# Nanobody substitutions against a Pseudomonas secretion protein

The target is a type II secretion system protein from Pseudomonas.

Target sequence: MFFLPGMLKAREDSKLSTAITQLQKDFPGAIARQVSRTNTCSTTTITAAKLKERGLPDLTVWNTAWTVDAVTSNQVTISYTIDSTDTNAAADLATALNQSNNIVKNSATATGNTKVTVAYRCN

Starting nanobody, numbered sequentially: QVQLQESGGGLVQPGGSLRLSCAASGSTSSIHYMGWYRQAPGKQRELVAAILDNGFIVYADSVKGRFTISRDNAKNTVYLQMNSLKPEDTAVYYCTAREDLSEKDYWGQGTQVTVSS

Backbone model:
């Protein structure tokens, strides 16, 4: 299979679109299911391993790690790593996420072009 | 390996203030997040506040508006300014740090905060 420059960009755009869907819908869904099973939101009940049991993928769309960073009684913070040739990928992902009602308002934050951190309510 | 050293705990009256400090040393270049947990007798340890390498800050609802976390990256030190202290804030406060892309936390030894008249 030949990969022309336009095909490589289209593949990166597709990965970004998939990451947006995962972070806007799949992550909050998995968190909600985990909270429903345990009736609590805490560092012992919300872990990456438990959220993967609730259906989240093992890796990001770039085949890199995602982590559960901080968990309070009402909020879960996720970091989602990026390995993209699109130098705007992290900024575009954060911008798209900050338009979602499924995250803590304006909580999506890019770190250079390698990571987006976002917070979810766990009610 | 990361080593964490807390300071600034003590006894204070309700309505008073304390400032906790936690200095990180060792292999600190990969620290993704630093924060504070607390544990009162007979209770589970709970997150109080955390600050990530990108500046994102998280607070427990019970301390929001009263506590302020900040970080001095040059010194690898995190601070917790605790204002309007209440008896329910009485606990051992632990500094924690987590390396990037890790689920493993480093812990300090803890500093006692007691709010009592």
């Amino acid at each position: 299979m030949f990969f022309l420059p336009g095909m490589l960009k289209a593949r990166e755009d597709s990965k970004l679109s998939t990451a947006i869907t995962q972070l806007q819908k799949d992550f909050p869904g998995a968190i909600a299911r985990q909270v429903s099973r345990t009736n609590t939101c805490s560092t012992t009940t919300i872990t990456a391993a438990k959220l993967k049991e609730r259906g989240l993928p093992d890796l990001t769309v770039w085949n890199t790690a995602w982590t559960v960073d901080a968990v309070t009684s009402n909020q879960v913070t996720i970091s989602y790593t990026i390995d993209s040739t699109d130098t705007n990928a992290a900024a575009d992902l954060a911008t798209a996420l900050n338009q979602s009602n499924n995250i803590v308002k304006n909580s999506a934050t890019a770190t250079g072009n390698t990571k987006v951190t976002v917070a979810y309510r766990c009610n | 390996q990361v080593q964490l050293q807390e300071s600034g705990g003590g006894l204070v009256q309700p309505g008073g203030s304390l400032r906790l400090s936690c200095a990180a040393s060792g292999s600190t270049s990969s620290i993704h997040y630093m924060g504070w947990y607390r544990q009162a007798p007979g209770k589970q340890r709970e997150l109080v506040a955390a600050i990530l390498d990108n500046g994102f800050i998280v607070y427990a609802d019970s301390v929001k508006g009263r506590f302020t976390i900040s970080r001095d990256n040059a010194k690898n030190t995190v601070y917790l300014q605790m204002n309007s202290l209440k008896p329910e804030d009485t606990a051992v406060y632990y500094c924690t740090a987590r390396e990037d892309l890790s689920e493993k936390d480093y812990w300090g030894q803890g500093t006692q905060v007691t709010v009592s008249s």

All structures and binding effects here are computed rather than measured, and they may be mistaken.

## CDR1, CDR2 and the target's strands

The first trial puts tyrosine in place of the nanobody's His32, and predicted binding is weaker. In CDR1, histidine hydrogen-bonds to the target's Asp69, Ser79 and Lys115. The variant has no reliable pose, perhaps because tyrosine cannot reproduce the compact imidazole's arrangement of donor and acceptor.

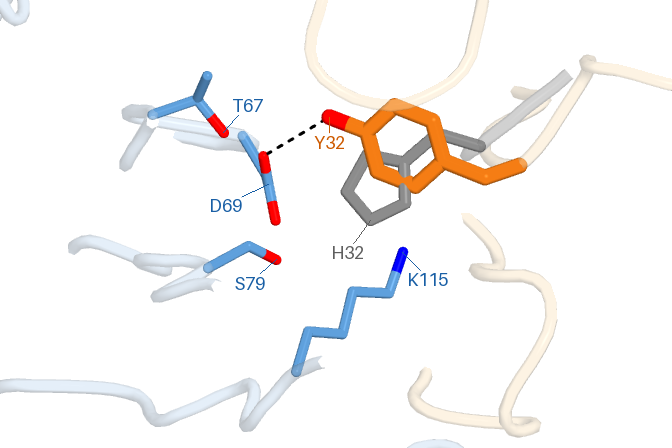
Tyrosine (new side chain, orange) replaces His32 (old, gray) near the target's Asp69, Ser79 and Lys115 (blue). The close-ups each come from a single predicted structure, whose polar contacts are dashed; the discussion ignores those that don't recur across predictions.

With glutamate in place of Leu52 in CDR2, the modelled interface deteriorates sharply. Leucine rests against the target's Thr117, whereas the variant cannot be placed with confidence. Burying a carboxylate near the target's acidic Asp69 is probably costly.

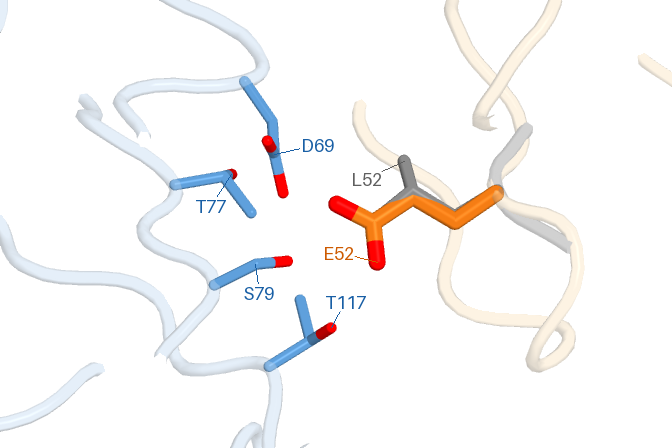
Glutamate at 52, overlaid on the earlier pose, with the target's Asp69 and Thr117.

Combining tyrosine in place of His32, leucine in place of Val58 and aspartate in place of Glu99 is expected to reduce affinity greatly. Val58 only grazes the target and Glu99 has no stable contact. No dependable pose emerges, and although the tyrosine is unfavorable alone, the further loss cannot be assigned to either companion.

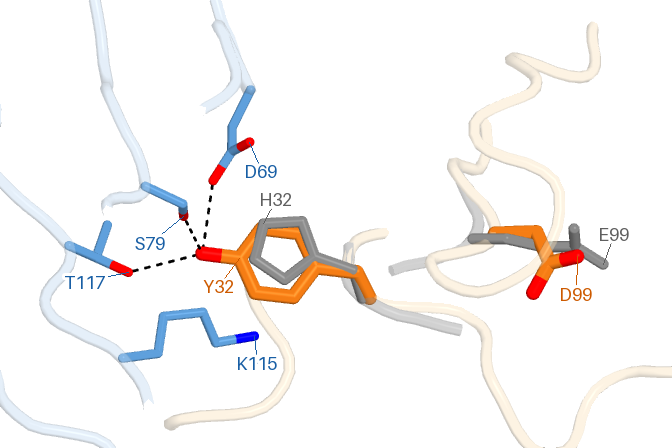
Tyrosine at 32 and aspartate at 99, with the target's Asp69, Ser79 and Lys115.

Glutamate in place of Asp53 leaves predicted binding essentially unchanged. Either CDR2 acid forms a salt bridge with the target's Lys115, whose flexible side chain can presumably accommodate the extra methylene. The starting design remains the baseline.

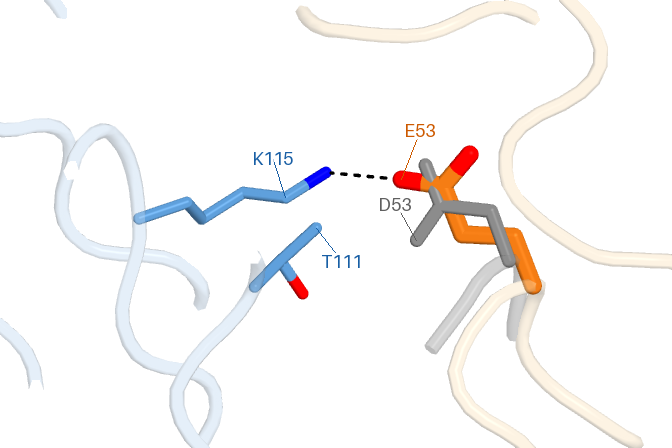
Glutamate replaces Asp53 near the target's Thr111 and Lys115.

## Across the CDR loops

Next come isoleucine in place of Tyr33, glutamine in place of Leu101 and asparagine in place of Ser102. The modelled interface improves, and this becomes the baseline. Ile33 packs against the target's Asp69 as tyrosine did. In CDR3, Gln101 merely brushes the target's Ala65 and Thr81, where leucine packed on Thr81, and Asn102 loses serine's faint touch on the target's Thr67.

The nanobody's Leu52, Phe56 and Val58 gain packing on the target's Asp69, Thr117 and Ala70, respectively, while His32 loses its hydrogen bonds to Asp69 and Lys115. Closer seating of CDR2 may explain the gain, but no single substitution can be credited.

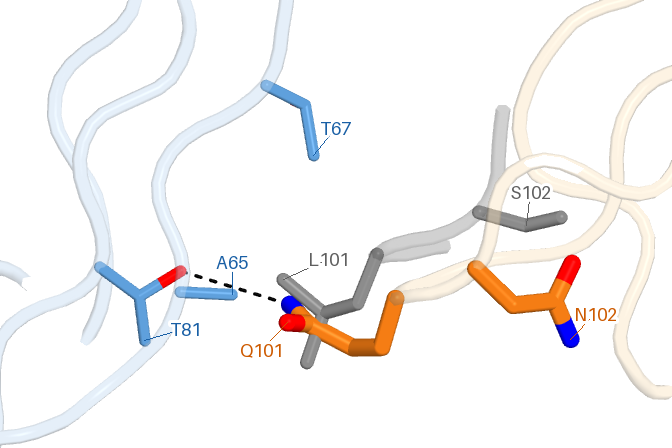
Glutamine at 101 and asparagine at 102, with the target's Ala65, Thr67 and Thr81.

## CDR2 and the threonine-rich face

Lysine in place of Asp53, glycine in place of Asn54 and arginine in place of Phe56 together make predicted binding much weaker. In the baseline, Asp53 lies just within reach of the target's Lys115, Asn54 hydrogen-bonds to its Thr111, and Phe56 covers its Thr77 and Thr117. The variant finds no convincing pose. Charge repulsion, a lost hydrogen bond and lost aromatic packing could all contribute.

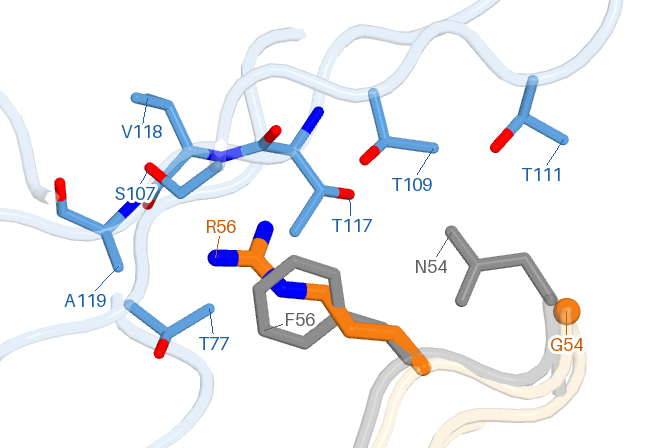
Arginine at 56 and glycine at 54, overlaid on the earlier pose, with the target's Thr77, Thr111 and Thr117.

A large drop in affinity is expected with tyrosine in place of Val58. Valine fits against the target's small Ala70, and the variant's pose is uncertain. There may simply be too little room for a ring.

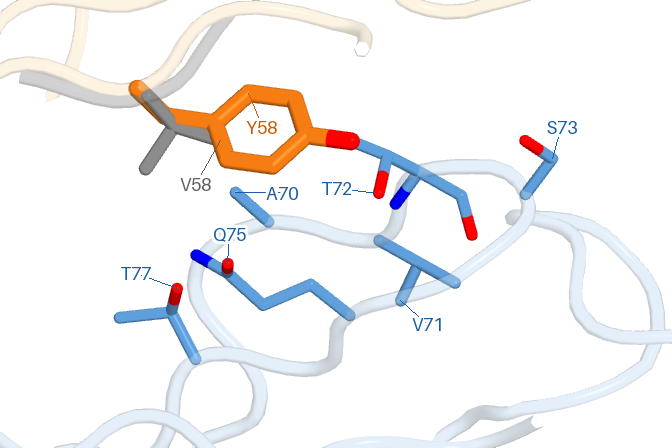
Tyrosine at 58, overlaid on the earlier pose, with the target's Ala70, Thr72 and Thr77.

When proline stands in place of Asp53, the modelled interface deteriorates severely. Aspartate only skims the target's Lys115 in this baseline, yet the variant has no trustworthy pose. Proline removes the charge that glutamate preserved, and may also distort the loop's backbone.

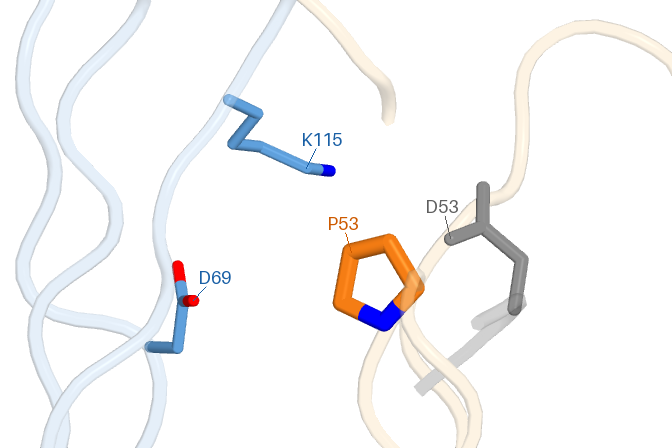
Proline at 53, overlaid on the earlier pose, with the target's Asp69 and Lys115.

Aspartate in place of Asn54 gives far weaker predicted binding. Asparagine packs against and hydrogen-bonds to the target's Thr111, while the variant cannot be positioned reliably. The shapes are nearly identical, so the likely cause is the loss of the amide donor or the cost of burying a charge.

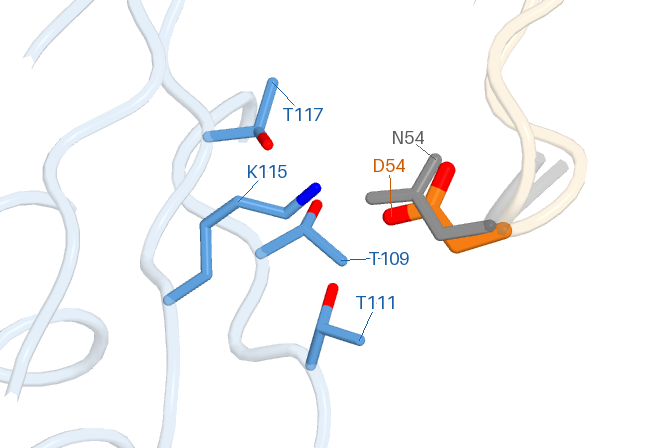
Aspartate at 54, overlaid on the earlier pose, with the target's Thr109, Thr111 and Thr117.

## The base of CDR1

Leucine in place of Met34 is expected to enhance affinity, and it joins the baseline. Neither side chain holds a contact with the target, but nearby His32 recovers its hydrogen bonds to the target's Asp69 and Lys115. This position usually faces a nanobody's core, so leucine may help by supporting CDR1 from beneath.

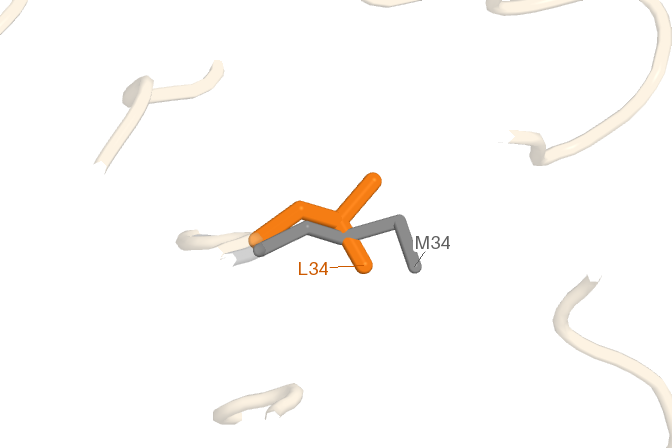
Leucine replaces Met34, with no target residue close enough to draw.

## CDR3 and its neighboring loops

With tyrosine in place of Arg98, predicted binding is much weaker. This CDR3 arginine hydrogen-bonds to the backbone of the target's Val68, and no credible pose is found without it. Its long reach and guanidinium donors suit a backbone carbonyl, which a rigid phenol may be unable to engage.

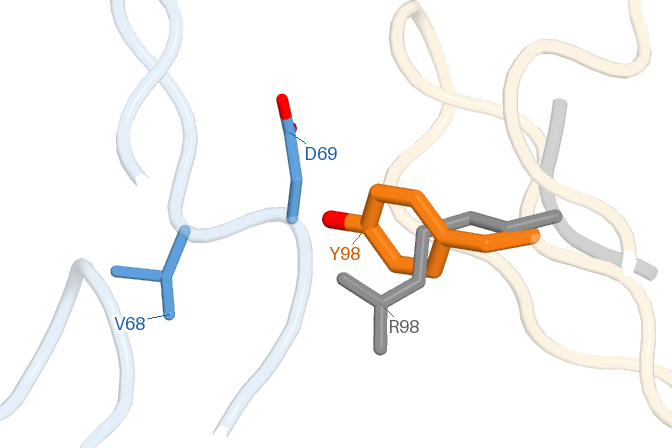
Tyrosine at 98, overlaid on the earlier pose, with the target's Val68 and Asp69.

The next trial combines aspartate in place of His32, histidine in place of Phe56 and tryptophan in place of Arg98. The modelled interface deteriorates greatly, leaving no clear pose. In the baseline, His32 bonds to the target's Asp69 and Lys115, Phe56 packs on its Thr77, Ser107 and Thr117, and Arg98 holds its Val68 backbone. An acid facing Asp69 looks unfavorable, but the effects cannot be separated.

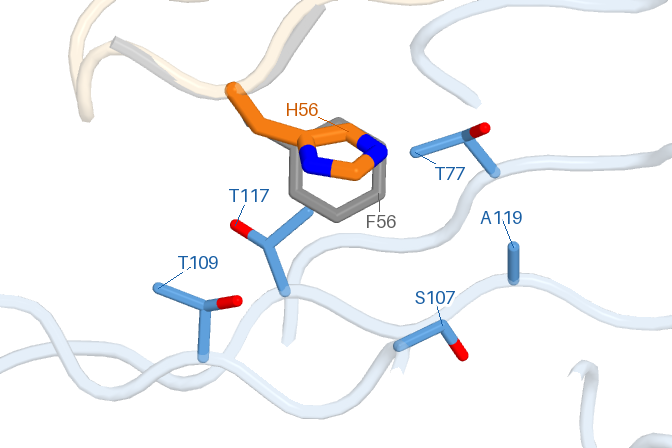
Histidine at 56, overlaid on the earlier pose, with the target's Thr77, Ser107 and Thr117.

Together, glycine in place of Asp53, leucine in place of Val58 and serine in place of Gln101 are expected to reduce affinity substantially. The original residues supply a salt bridge to the target's Lys115 and packing on its Ala70 and Ala65, respectively. The variant has no secure pose. Losing the acid is a plausible cause, though crowding at 58 or shortening at 101 could also matter.

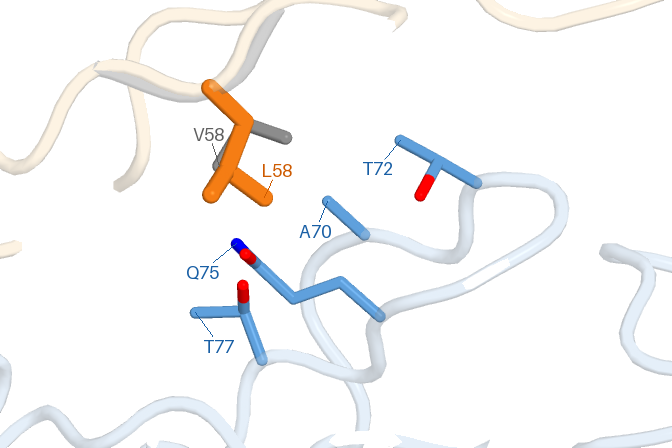
Leucine at 58, overlaid on the earlier pose, with the target's Ala70, Thr72 and Thr77.

Phenylalanine in place of Glu103 makes predicted binding stronger, and it is carried forward. Glutamate hardly reaches the target, whereas the ring packs across the target's Ala65, Trp66, Thr67 and Thr81. Threonine methyl groups help make this uncharged patch a reasonable seat for an aromatic ring.

The wider interface adjusts too. The nanobody's Asp61 and Arg98 gain hydrogen bonds to the target's Ser73 and Thr67, respectively. Meanwhile Asn54 gives up its bonds to the target's Thr111 and Thr117, and Leu47 leaves the target's Ala70.

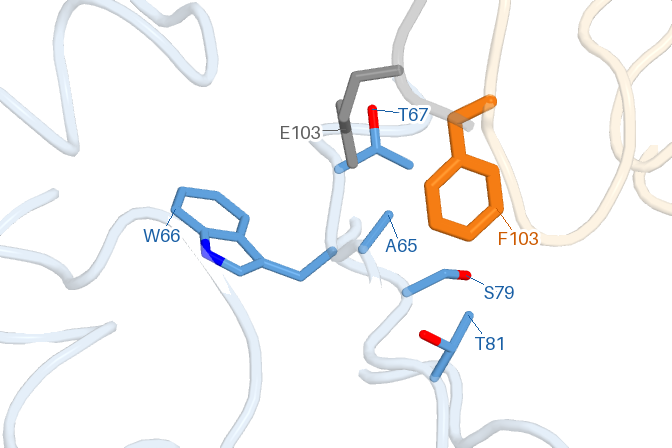
Phenylalanine at 103, with the old binder overlaid on the new pose, beside the target's Ala65, Trp66, Thr67 and Thr81.

## The loops around the target's Lys115

Asparagine in place of His32 causes the modelled interface to deteriorate markedly. Histidine bonds to the target's Asp69, Ser79 and Lys115, but asparagine makes no lasting contact, and the salt bridge from the nanobody's Asp100 to Lys115 also disappears. With both a larger and a smaller replacement faring worse, the site appears to depend on histidine's particular geometry.

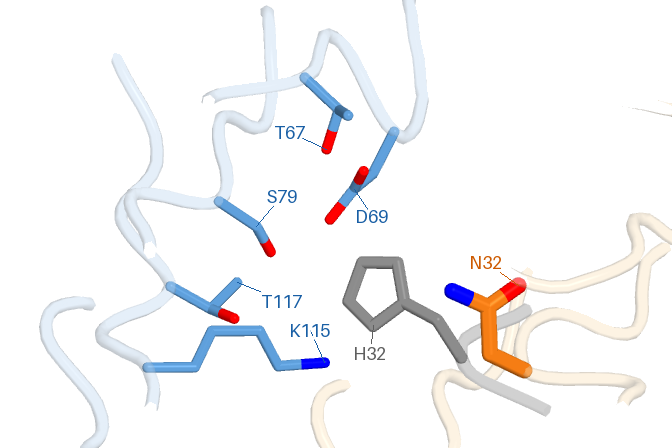
Asparagine replaces His32 near the target's Asp69, Ser79 and Lys115.

Glutamate in place of Lys104 is expected to reduce affinity considerably. Neither CDR3 residue steadily touches the target, so direct contacts do not explain this. Elsewhere, the nanobody's Asp61, Arg98 and Asp100 lose their links to the target's Ser73, Thr67 and Lys115, respectively. Reversing the charge may reshape the loop.

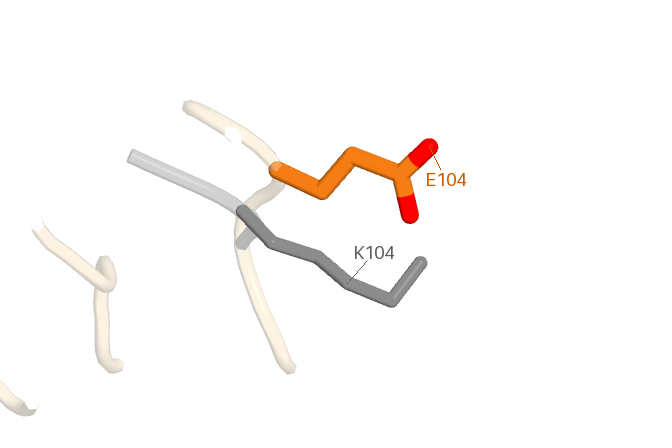
Glutamate at 104, with the old binder overlaid on the new pose and no target residue close enough to draw.

Predicted binding is far weaker with glutamate in place of Asp100. Aspartate forms a salt bridge with the target's Lys115, while glutamate finds no stable partner, and His32 loses its bond to the target's Ser79. The lengthening tolerated at 53 apparently misplaces the carboxylate here.

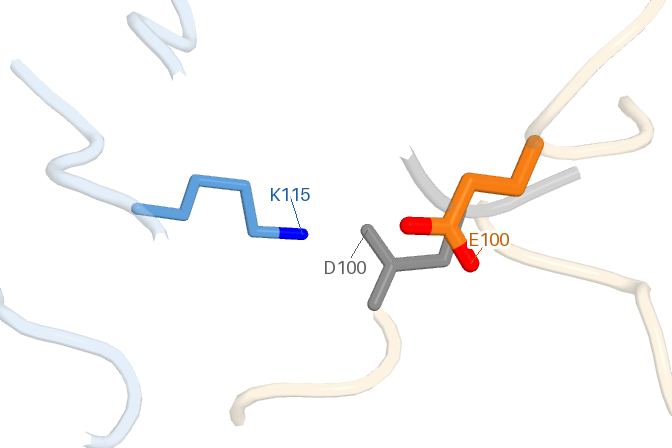
Glutamate replaces Asp100 near the target's Lys115.

## The CDR3 turn and the flank of CDR2

With valine in place of Asn102, the modelled interface deteriorates steeply. Asparagine only brushes the target's Ala65, and valine makes no steady contact. The hydrogen bonds from the nanobody's Asp61 and Arg98 to the target's Ser73 and Thr67 vanish again. Branched valine may disfavor a backbone turn that serine and asparagine both allow.

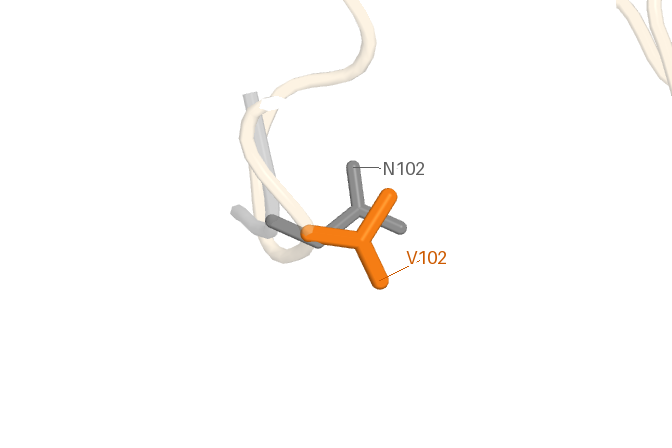
Valine at 102, with the old binder overlaid on the new pose and no target residue close enough to draw.

Glutamate in place of Val58 leads to much weaker predicted binding. Valine packs on the target's Ala70, and the variant has no well-defined pose. Like the tyrosine result, this suggests a snug site suited to a small nonpolar side chain.

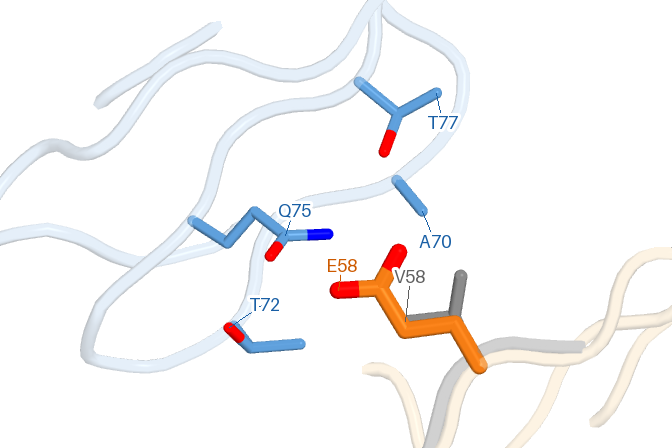
Glutamate at 58, overlaid on the earlier pose, with the target's Ala70, Thr72 and Thr77.

## What the predictions favor

The best design carries Ile33, Leu34, Gln101, Asn102 and Phe103. Its predicted binding is far stronger than the starting nanobody's, although confidence in the modelled interface is only moderate.

Final sequence: QVQLQESGGGLVQPGGSLRLSCAASGSTSSIHILGWYRQAPGKQRELVAAILDNGFIVYADSVKGRFTISRDNAKNTVYLQMNSLKPEDTAVYYCTAREDQNFKDYWGQGTQVTVSS

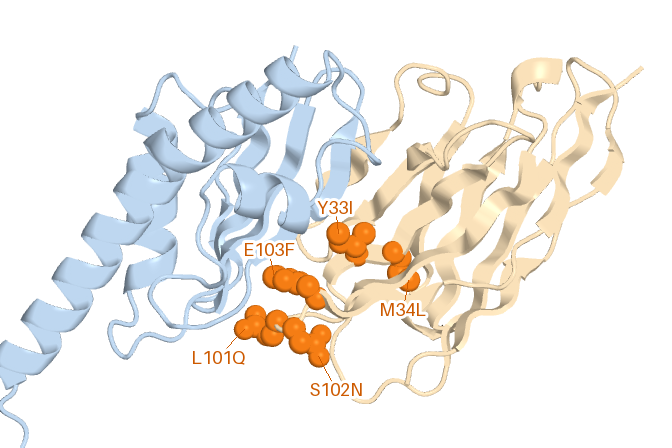
The final complex, with the target pale blue, the nanobody pale orange and the substituted side chains as orange spheres.

The predictions favor a precise polar center. The nanobody's His32 bonds to the target's Asp69, Ser79 and Lys115, with Lys115 also paired to an acid at 53 and specifically aspartate at 100. Arginine at 98 engages the target's Thr67 and Val68 backbone.

Around that center, they favor nonpolar packing: phenylalanine at 103 on the target's Ala65, Trp66, Thr67 and Thr81, valine at 58 on its Ala70, and Ile33 and Leu52 against its Asp69. Phe56, never varied alone, rests on the target's Thr109. The framework's Tyr37, Gln44 and Asp61, all untested, meet the target's Thr43, Thr44 and Ser73. Leu34, Asn102 and Lys104 seem to matter through loop shape.

In these models, the substitutions to avoid are acids at 52, 54, 58 or 104, tyrosine at 58 or 98, proline at 53, valine at 102, and even seemingly conservative replacements for His32 or Asp100.